Designing a minibinder for a CaMKII association-domain protein

The surface this binder covers is built mostly from beta strands, with hydrophobic side chains interspersed among polar and charged ones. It belongs to a PVC group protein containing a calcium/calmodulin-dependent protein kinase II (CaMKII) association domain.

Target sequence: MKILLLSWFYCLIPFCIAQSGTGTEERIKELNDYWAEVSRSVREGDFQGYKATCHKEGVLVSGTNNSSYPLSDALVRWKKDFTATKEGKMKASVEFRFSKRISDPTTAHETGIFLYSSGDSGENLKKEYIHFQALLVKIKGGWKIMMEYQKSKASQVEWNKLAVK

The starting design is a helical minibinder of 81 residues: MEEKWKEILEELEELIEEVKDDEPSKYLAAEAYLIVKQAYEYGTLTPEEALEYLDDVIEVARIGNPEFPRAKPKLIEILER

Modelled complex:
């Protein structure tokens, strides 16, 4: 009975689509690996590695500056800092903590605070806590950030309230 | 209020298809779609959480210049209803 086989396949397809809610444990691990690569690239001054985490058409949106521009323009401006970090003339790091993470198999909406630390290779590191949202997309080559929204300044108190991971 | 969310989903689907060749616009509209789905179809967000996230999508759309994302006026119109 060919109709029964077709109905069986039809029922399976909707259940796969229904898995587009909050992230699965496996998807959360993929996204954590993504952010770890972002953090590594910043810390090591790996410009090509950082550029690879960005979608070609990605956008940076700043709520604090009321402005937006292509991520490619930001990469041009940031390259000097990556070079200085790789050469040991500068220290930089970024950490991420999340308050809400929702996703489906190919897109993720990740909300939290990032802590960016930078400065000369001395002890006077400047720290910035920023409320952010990231729109990530999974394409050929893996997860890429399509849009980074740096919403507003956050406090260390707010950062401390978020769980690591 | 809930019957309006079904209209919103339909309009977002139409917008996603309309702007599918502009990836930033497509994915911003898809983000709004995911948020609405999570709140009203899957129940994994509260309506209050969803409204906060949709306000941020609107803010992102307003801050962006008119050429980026290209869906900006339509997306804002859909979400502010």
């Amino acid at each position: 009975m060919k109709i029964l086989l077709l109905s069986w396949f039809y029922c399976l397809i909707p259940f796969c689509i229904a898995q587009s809610g909050t992230g699965t444990e496996e998807r959360i691990k993929e996204l954590n690996d993504y952010w770890a690569e972002v953090s590594r690239s910043v810390r090591e001054g790996d410009f090509q590695g950082y550029k690879a985490t960005c979608h070609k058409e990605g956008v940076l949106v700043s709520g604090t500056n009321n402005s937006s521009y292509p991520l490619s323009d930001a990469l041009v401006r940031w390259k000097k800092d990556f070079t200085a970090t790789k050469e040991g003339k500068m220290k930089a790091s970024v950490e991420f903590r999340f308050s809400k993470r929702i996703s489906d198999p190919t897109t993720a909406h990740e909300t939290g605070i990032f802590l960016y630390s930078s400065g000369d290779s001395g002890e006077n590191l400047k720290k910035e806590y920023i409320h952010f949202q990231a729109l990530l997309v999974k394409i050929k080559g893996g997860w890429k950030i399509m849009m980074e929204y740096q919403k507003s300044k956050a406090s260390q108190v707010e950062w401390n309230k978020l769980a690591v991971k | 209020m809930e019957e309006k969310w079904k209209e919103i989903l339909e309009e977002l689907e139409e917008l996603i298809e309309e702007v599918k060749d502009d990836e930033p616009s497509k994915y911003l509209a898809a983000e709004a779609y995911l948020i609405v789905k999570q709140a009203y179809e899957y129940g994994t967000l509260t309506p209050e959480e969803a409204l906060e996230y949709l306000d941020d999508v609107i803010e992102v759309a307003r801050i962006g210049n008119p050429e980026f994302p290209r869906a900006k006026p339509k997306l804002i119109e859909i979400l502010e209803r």

All structures and binding outcomes here are computer predictions, judged by a model's score for the interface, with nothing measured in the lab. Each mutant is built from the incumbent, the best design so far, and compared with it. Mutations always refer to the binder.

1. Q: What does V60W+I63Q do in helix 3? A: It is predicted to destabilize the complex severely. W60 keeps valine's contacts with target M147 and Y149, reaches target H109 and hydrogen-bonds to target Q133. But Q63 only grazes target V61, N66 and S67, where isoleucine sits snugly. Losing that fit may outweigh the added contacts, though tryptophan's bulk could also be responsible.

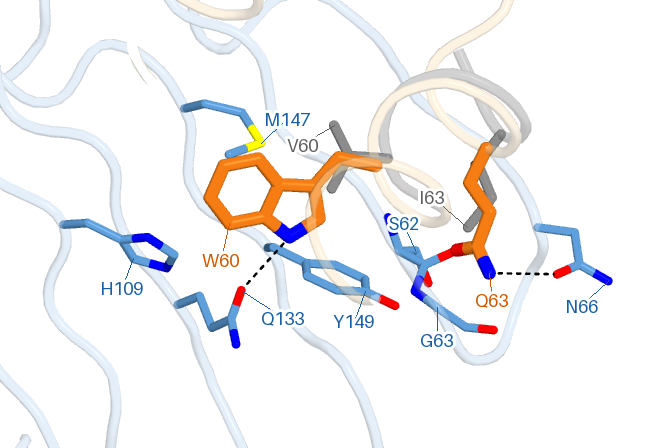
I63Q and V60W near target N66, H109, Q133, M147 and Y149, with old side chains gray, new ones orange and target residues blue. The close-ups each come from a single predicted structure, whose polar contacts are dashed; a bond that most other predictions lack is treated as absent in the text.

2. Q: How does I63R+F68V compare with the starting design? A: It is inferior by the score. R63 trades isoleucine's packing for a hydrogen bond to target N66, and the smaller V68, in a loop, loses phenylalanine's contact with target V59. A polar bond seems a poor replacement for the lost packing.

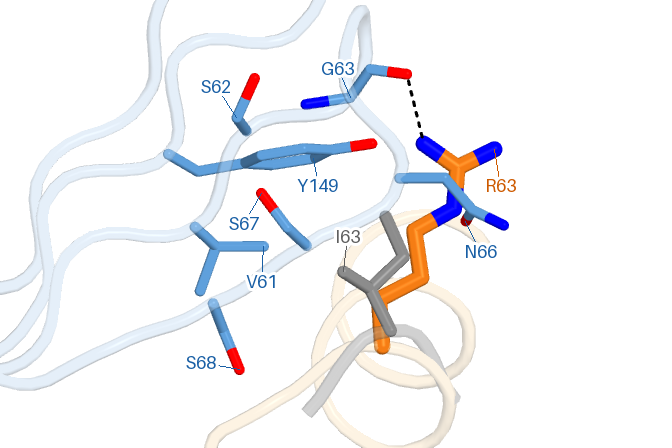
I63R beside target V61, N66, S67 and S68.

3. Q: What happens when L28G+L34A trims two leucines from helix 2? A: The pair is predicted to destabilize the complex. Position 28 only brushes target L135 either way, while A34 gives up leucine's hold on target I102 and S103. That loss is a plausible cause, although flexible glycine may also weaken the helix.

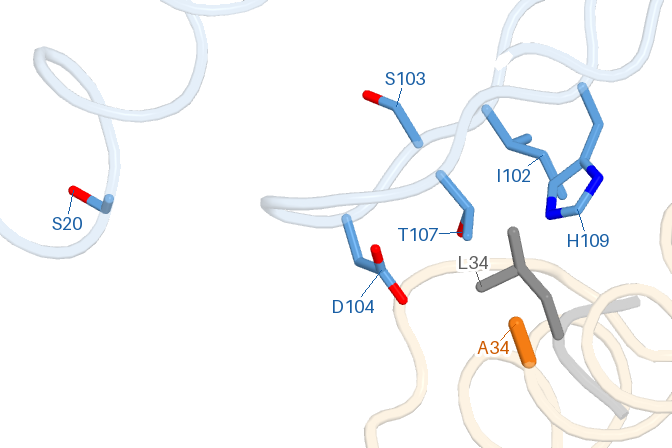
L34A near target I102, S103, D104 and H109.

4. Q: What comes of replacing two glutamates through E23I+E67F? A: This is predicted to stabilize the complex, and the mutant becomes the incumbent. I23 sacrifices a hydrogen bond to target H55, but removes a negative charge beside target E57 and rests against both E57 and M146. In the binder's loop, where E67 has no steady partner, F67 lies against target V59, S68, Y69 and P70. Reduced repulsion and new aromatic packing could both contribute.

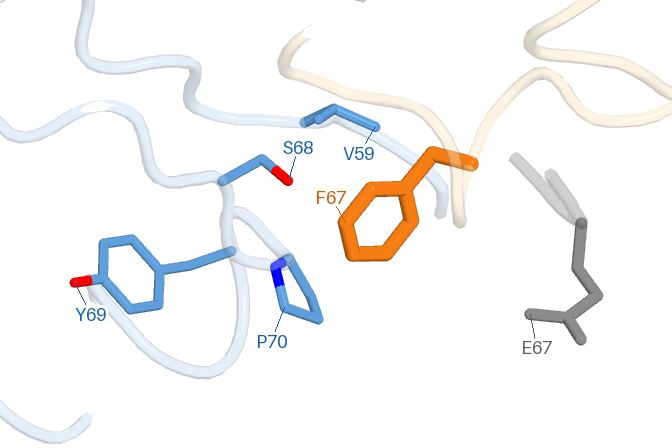
E67F with target V59, S68, Y69 and P70, the old binder superimposed on the new pose.

5. Q: What is the effect of A29L alone in helix 2? A: The mutant is superior by the score, so L29 is carried forward. Neither alanine nor leucine makes steady contact with the target, and binder Y53 and D56 actually lose some packing. The contacts do not explain the gain; leucine might support the binder's own fold.

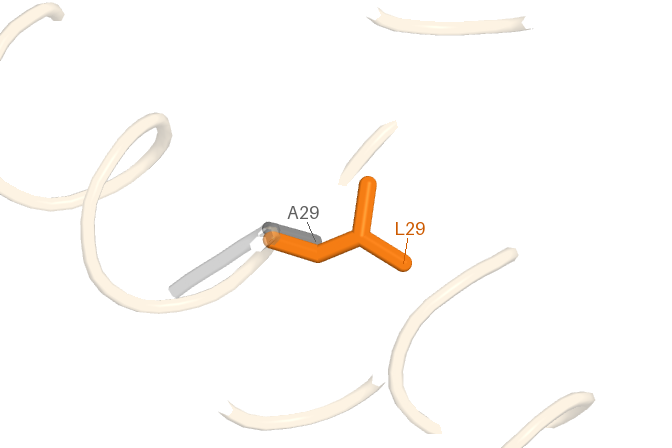
A29L, with no target residue close enough to draw.

6. Q: How does I23K+P24F fare? A: By the score it is far inferior. K23 forms a salt bridge with target E57, but both mutated positions let go of target M146, with F24 lying against target V59 instead. Binder E31 and L34 lose packing farther along helix 2. Pairing charges apparently cannot make up for disturbing how this helix sits.

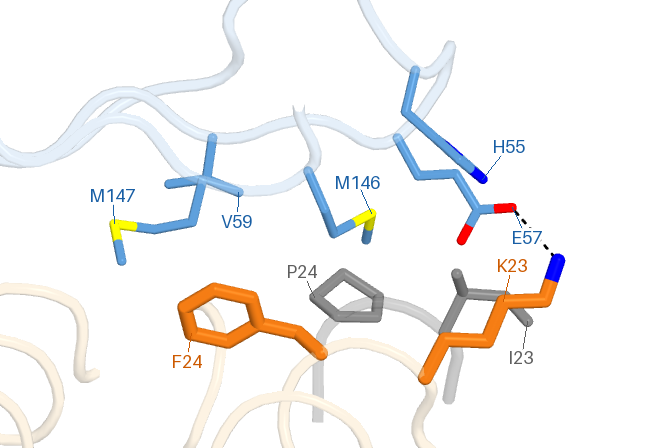
P24F and I23K near target H55, E57, V59 and M146.

7. Q: What if two isoleucines become amides, in I23N+I63Q? A: The change is predicted to destabilize the complex greatly. N23 hydrogen-bonds to target E57 in place of packing against E57 and M146. Q63 retains the backbone hydrogen bond to target S68 but loses the fit against target V61, N66 and S67. Nonpolar contact appears important at one or both sites.

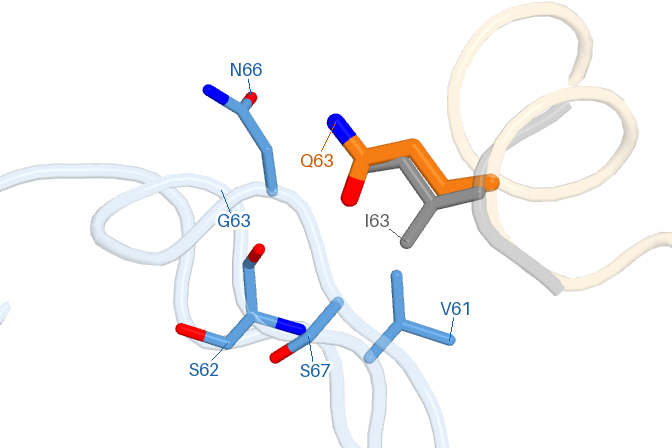
I63Q beside target V61, N66 and S67, the old binder superimposed on the new pose.

8. Q: Where does I23T+E31I stand against the incumbent? A: It is markedly inferior by the score. T23 preserves contact with target E57 and M146 and adds a hydrogen bond to E57. I31 still lies against target H109 and L135, but cannot make glutamate's hydrogen bond to the histidine. That missing bond may matter, as may the packing that binder L34 loses.

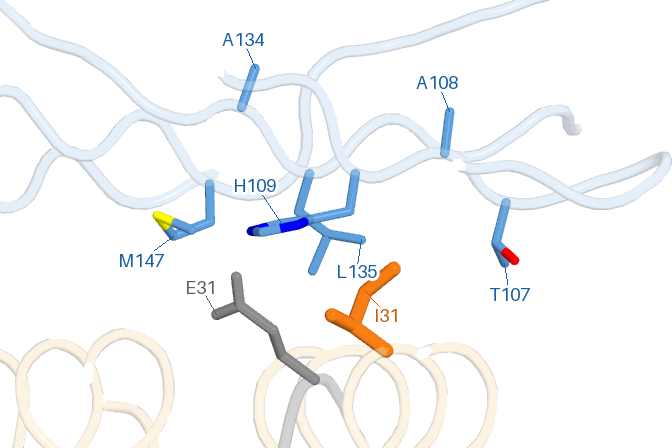
E31I among target T107, H109, L135 and M147.

9. Q: What does E59D+I63P do to helix 3's interface? A: It is predicted to destabilize the complex strongly. D59 gains a hydrogen bond and packing with target Y149, which glutamate only skims. P63, however, loses isoleucine's packing and the backbone bond to target S68, and the binder shifts position. Proline lacks a backbone NH and may distort the helix.

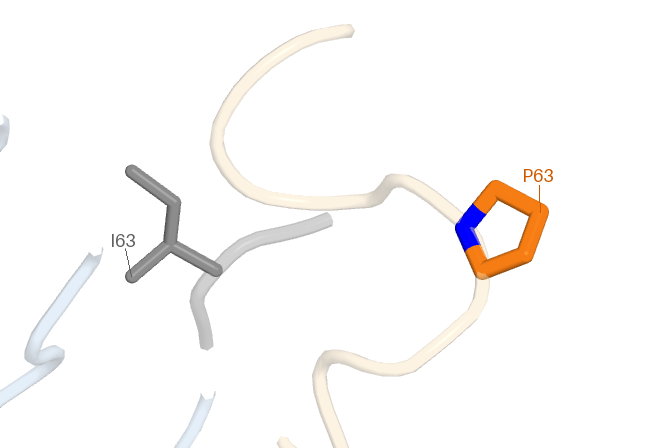
I63P, the old binder superimposed on the new pose, with no target residue near enough to draw.

10. Q: What is the result of Y27A+E59K? A: The score is essentially unchanged, and the incumbent stays. A27 loses tyrosine's contact with target V137 but still meets target M146, while position 59 remains at the fringe of target Y149 despite its reversed charge. The aromatic ring seems dispensable, at least in this pairing.

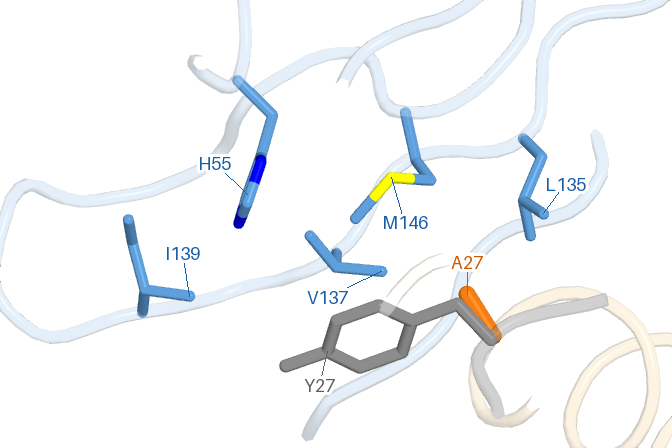
Y27A near target L135, V137, I139 and M146.

11. Q: How does the complex respond to L34T+F68I? A: The pair is predicted to destabilize it substantially. T34 loses leucine's broad contact with target I102, S103, D104, T107 and A108, and I68 fails to hold target V59. The binder shifts, and its D56 loses the hydrogen bond to target Q133. These smaller, beta-branched side chains may lack the reach or shape their sites need.

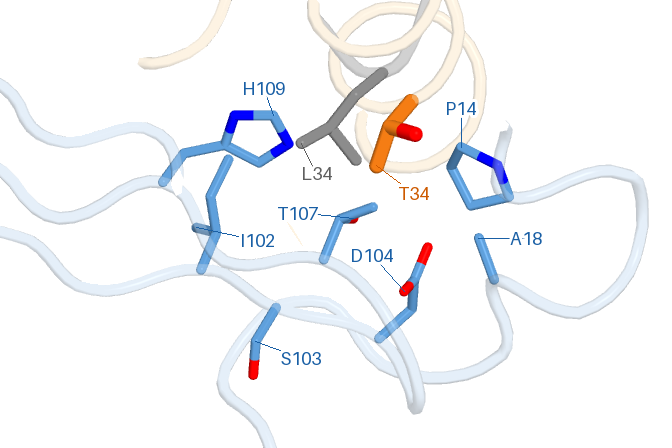
L34T near target A18, I102, D104 and H109.

12. Q: What follows from I35N+F68D? A: The mutant is far inferior by the score. In the incumbent, I35 lightly touches target I102 and H109, and F68 rests on target V59. The mutant cannot be placed reliably, so its contacts are unknown. Aspartate would be a poor partner for valine, and asparagine might unsettle helix 2, but both ideas are conjecture.

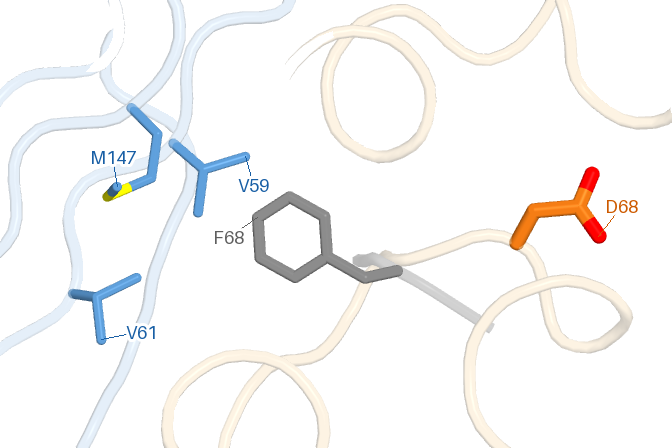
F68D near target V59, V61 and M147, the mutant superimposed on the earlier design's pose.

13. Q: How does L34N+D56T turn out? A: It is predicted to destabilize the complex sharply. N34 makes only glancing contact with the target patch that leucine covers. T56 sits against target Q133 and Y149, but lacks aspartate's hydrogen bond to Q133 and salt bridge to target K151. Either the lost packing or the lost polar pairing could account for the drop.

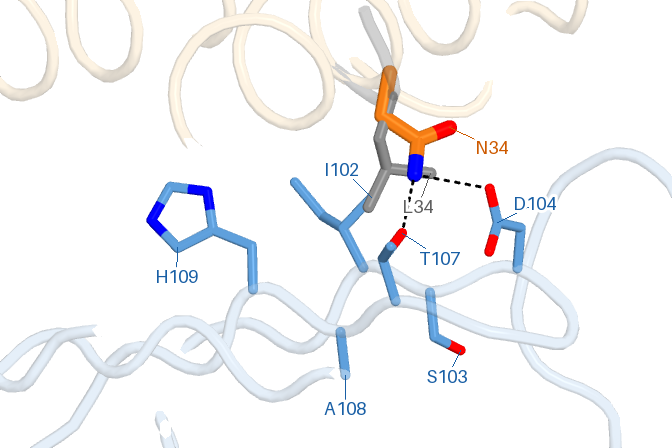
L34N beside target I102, S103, D104, T107 and A108.

14. Q: What about D56N+G64W? A: The score rates it greatly inferior. N56 hydrogen-bonds to target Q133 and K151 but, being neutral, forms no salt bridge. W64 presses on target V59 and S68, where glycine makes little contact, while binder F67 loses target S68 and binder F68 loses target V59. Tryptophan may be crowding out its neighbors, compounding the loss of charge.

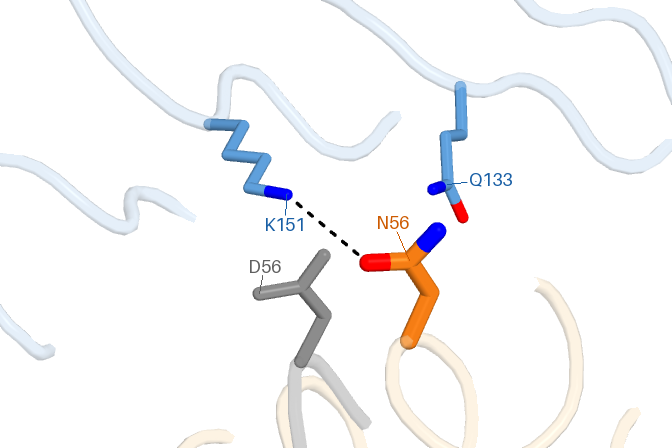
D56N with target Q133 and K151.

15. Q: What does L51K do on its own? A: Predicted stability stays about level, and the mutation is not carried forward. Neither leucine nor lysine at this helix 3 position engages the target steadily, which probably explains why a charge is tolerated.

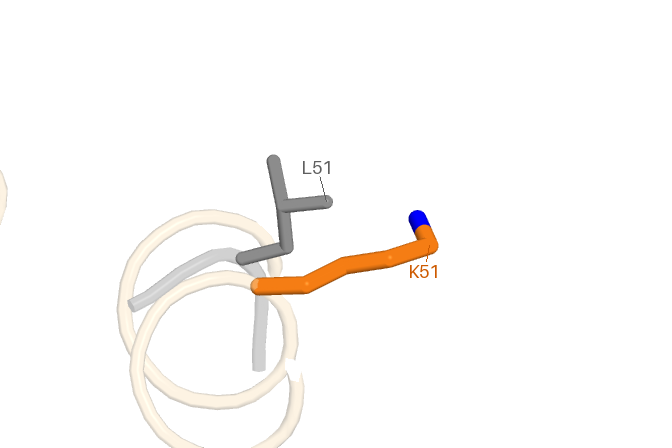
L51K, with no target residue within drawing distance.

16. Q: How does the double alanine mutant P24A+Y27A compare? A: It is much inferior by the score. A24 still touches target M146, while A27 exchanges target V137 and M146 for L135; binder L34 and F68 also lose contacts. Since Y27A is tolerated alongside E59K, suspicion falls on losing the proline, whose rigid ring may position helix 2, or on trimming both residues together.

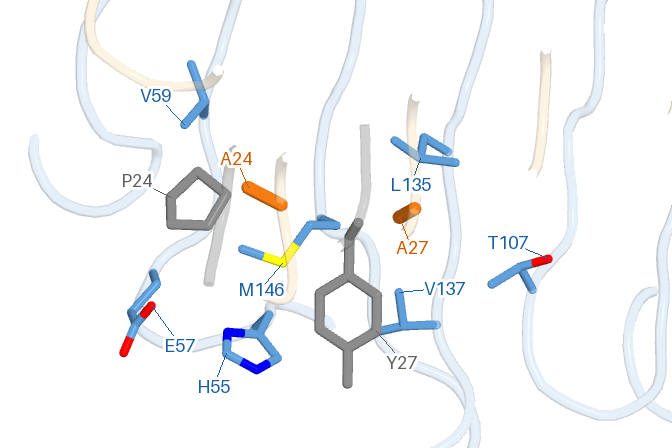
Y27A and P24A near target V59, L135, V137 and M146.

17. Q: What is the outcome of D56F+I63Q? A: It is predicted to destabilize the complex heavily. F56 leans on target Y149 but forfeits the bonds to target Q133 and K151. Q63 keeps contact with target V61 while losing target N66, S67 and the backbone bond to S68. An aromatic ring seems ill suited to aspartate's polar partners, though Q63 could also explain the decline.

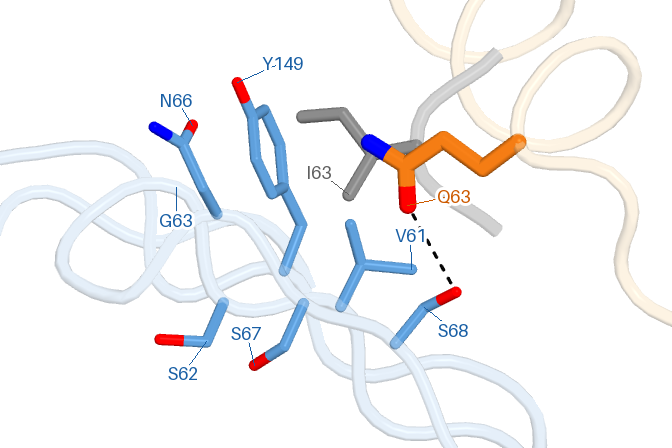
I63Q among target V61, N66, S67, S68 and Y149.

18. Q: What happens with L34M+Y53L? A: The mutant is superior by the score and becomes the incumbent. M34 covers the same target residues as leucine: I102, S103, D104, T107 and A108. L53 leaves tyrosine's partner, target K100, for target I102 and H109. Binder Q38 gains a hydrogen bond to the backbone of target S103, and binder I63 reaches target Y149. Flexible methionine and compact leucine may let both helices settle more closely, but their effects cannot be separated.

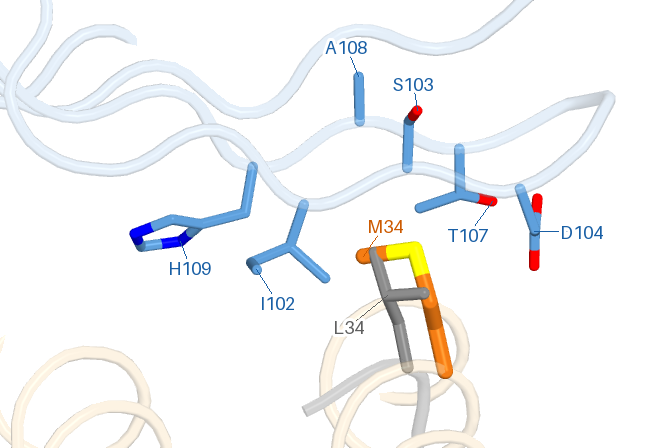
L34M against target I102, S103, D104, T107, A108 and H109.

The best design overall carries E23I+A29L+L34M+Y53L+E67F. It is far superior to the start by the score, and its interface is predicted with confidence.

Final sequence: MEEKWKEILEELEELIEEVKDDIPSKYLLAEAYMIVKQAYEYGTLTPEEALELLDDVIEVARIGNPFFPRAKPKLIEILER

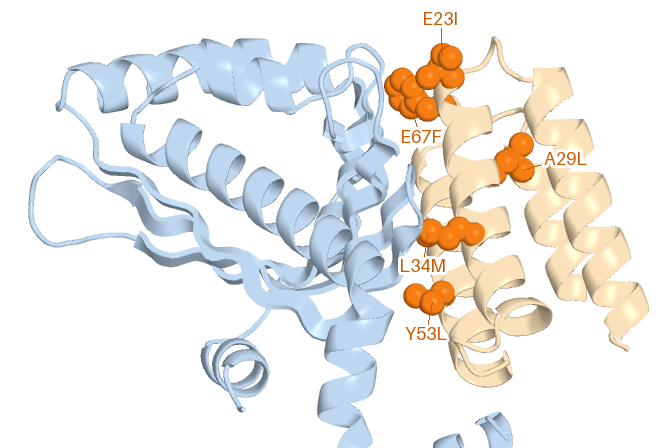
The whole final complex, with the target pale blue, the binder pale orange and side chains that differ from the start as orange spheres.

What does this target want from a binder? Along helix 2, the predictions favor nonpolar I23 beside target E57 and M146, proline at 24, and a long hydrophobic side chain, leucine or methionine, at 34 over target I102 and its neighbors. In helix 3 and the following loop, they favor L53 against target I102 and H109, compact V60 on target M147 and Y149, I63 on target V61, N66 and S67, and phenylalanines at 67 and 68 around target V59. The favored designs also keep two acidic residues with specific partners: E31 with target H109, and D56 with target Q133 and K151. Leucine at 29 helps without steady target contact, and it is the only gain isolated by a single mutation; the other preferences are inferred from pairs.

The predictions argue against polar residues or proline at 63, short or polar side chains at 34, replacing the ring at 24 or 68, and removing the charge at 31 or 56. Tryptophan at 60 or 64 also deserves caution. Above all, they favor preserving hydrophobic packing, since mutants that trade it for a new hydrogen bond or salt bridge repeatedly fall behind.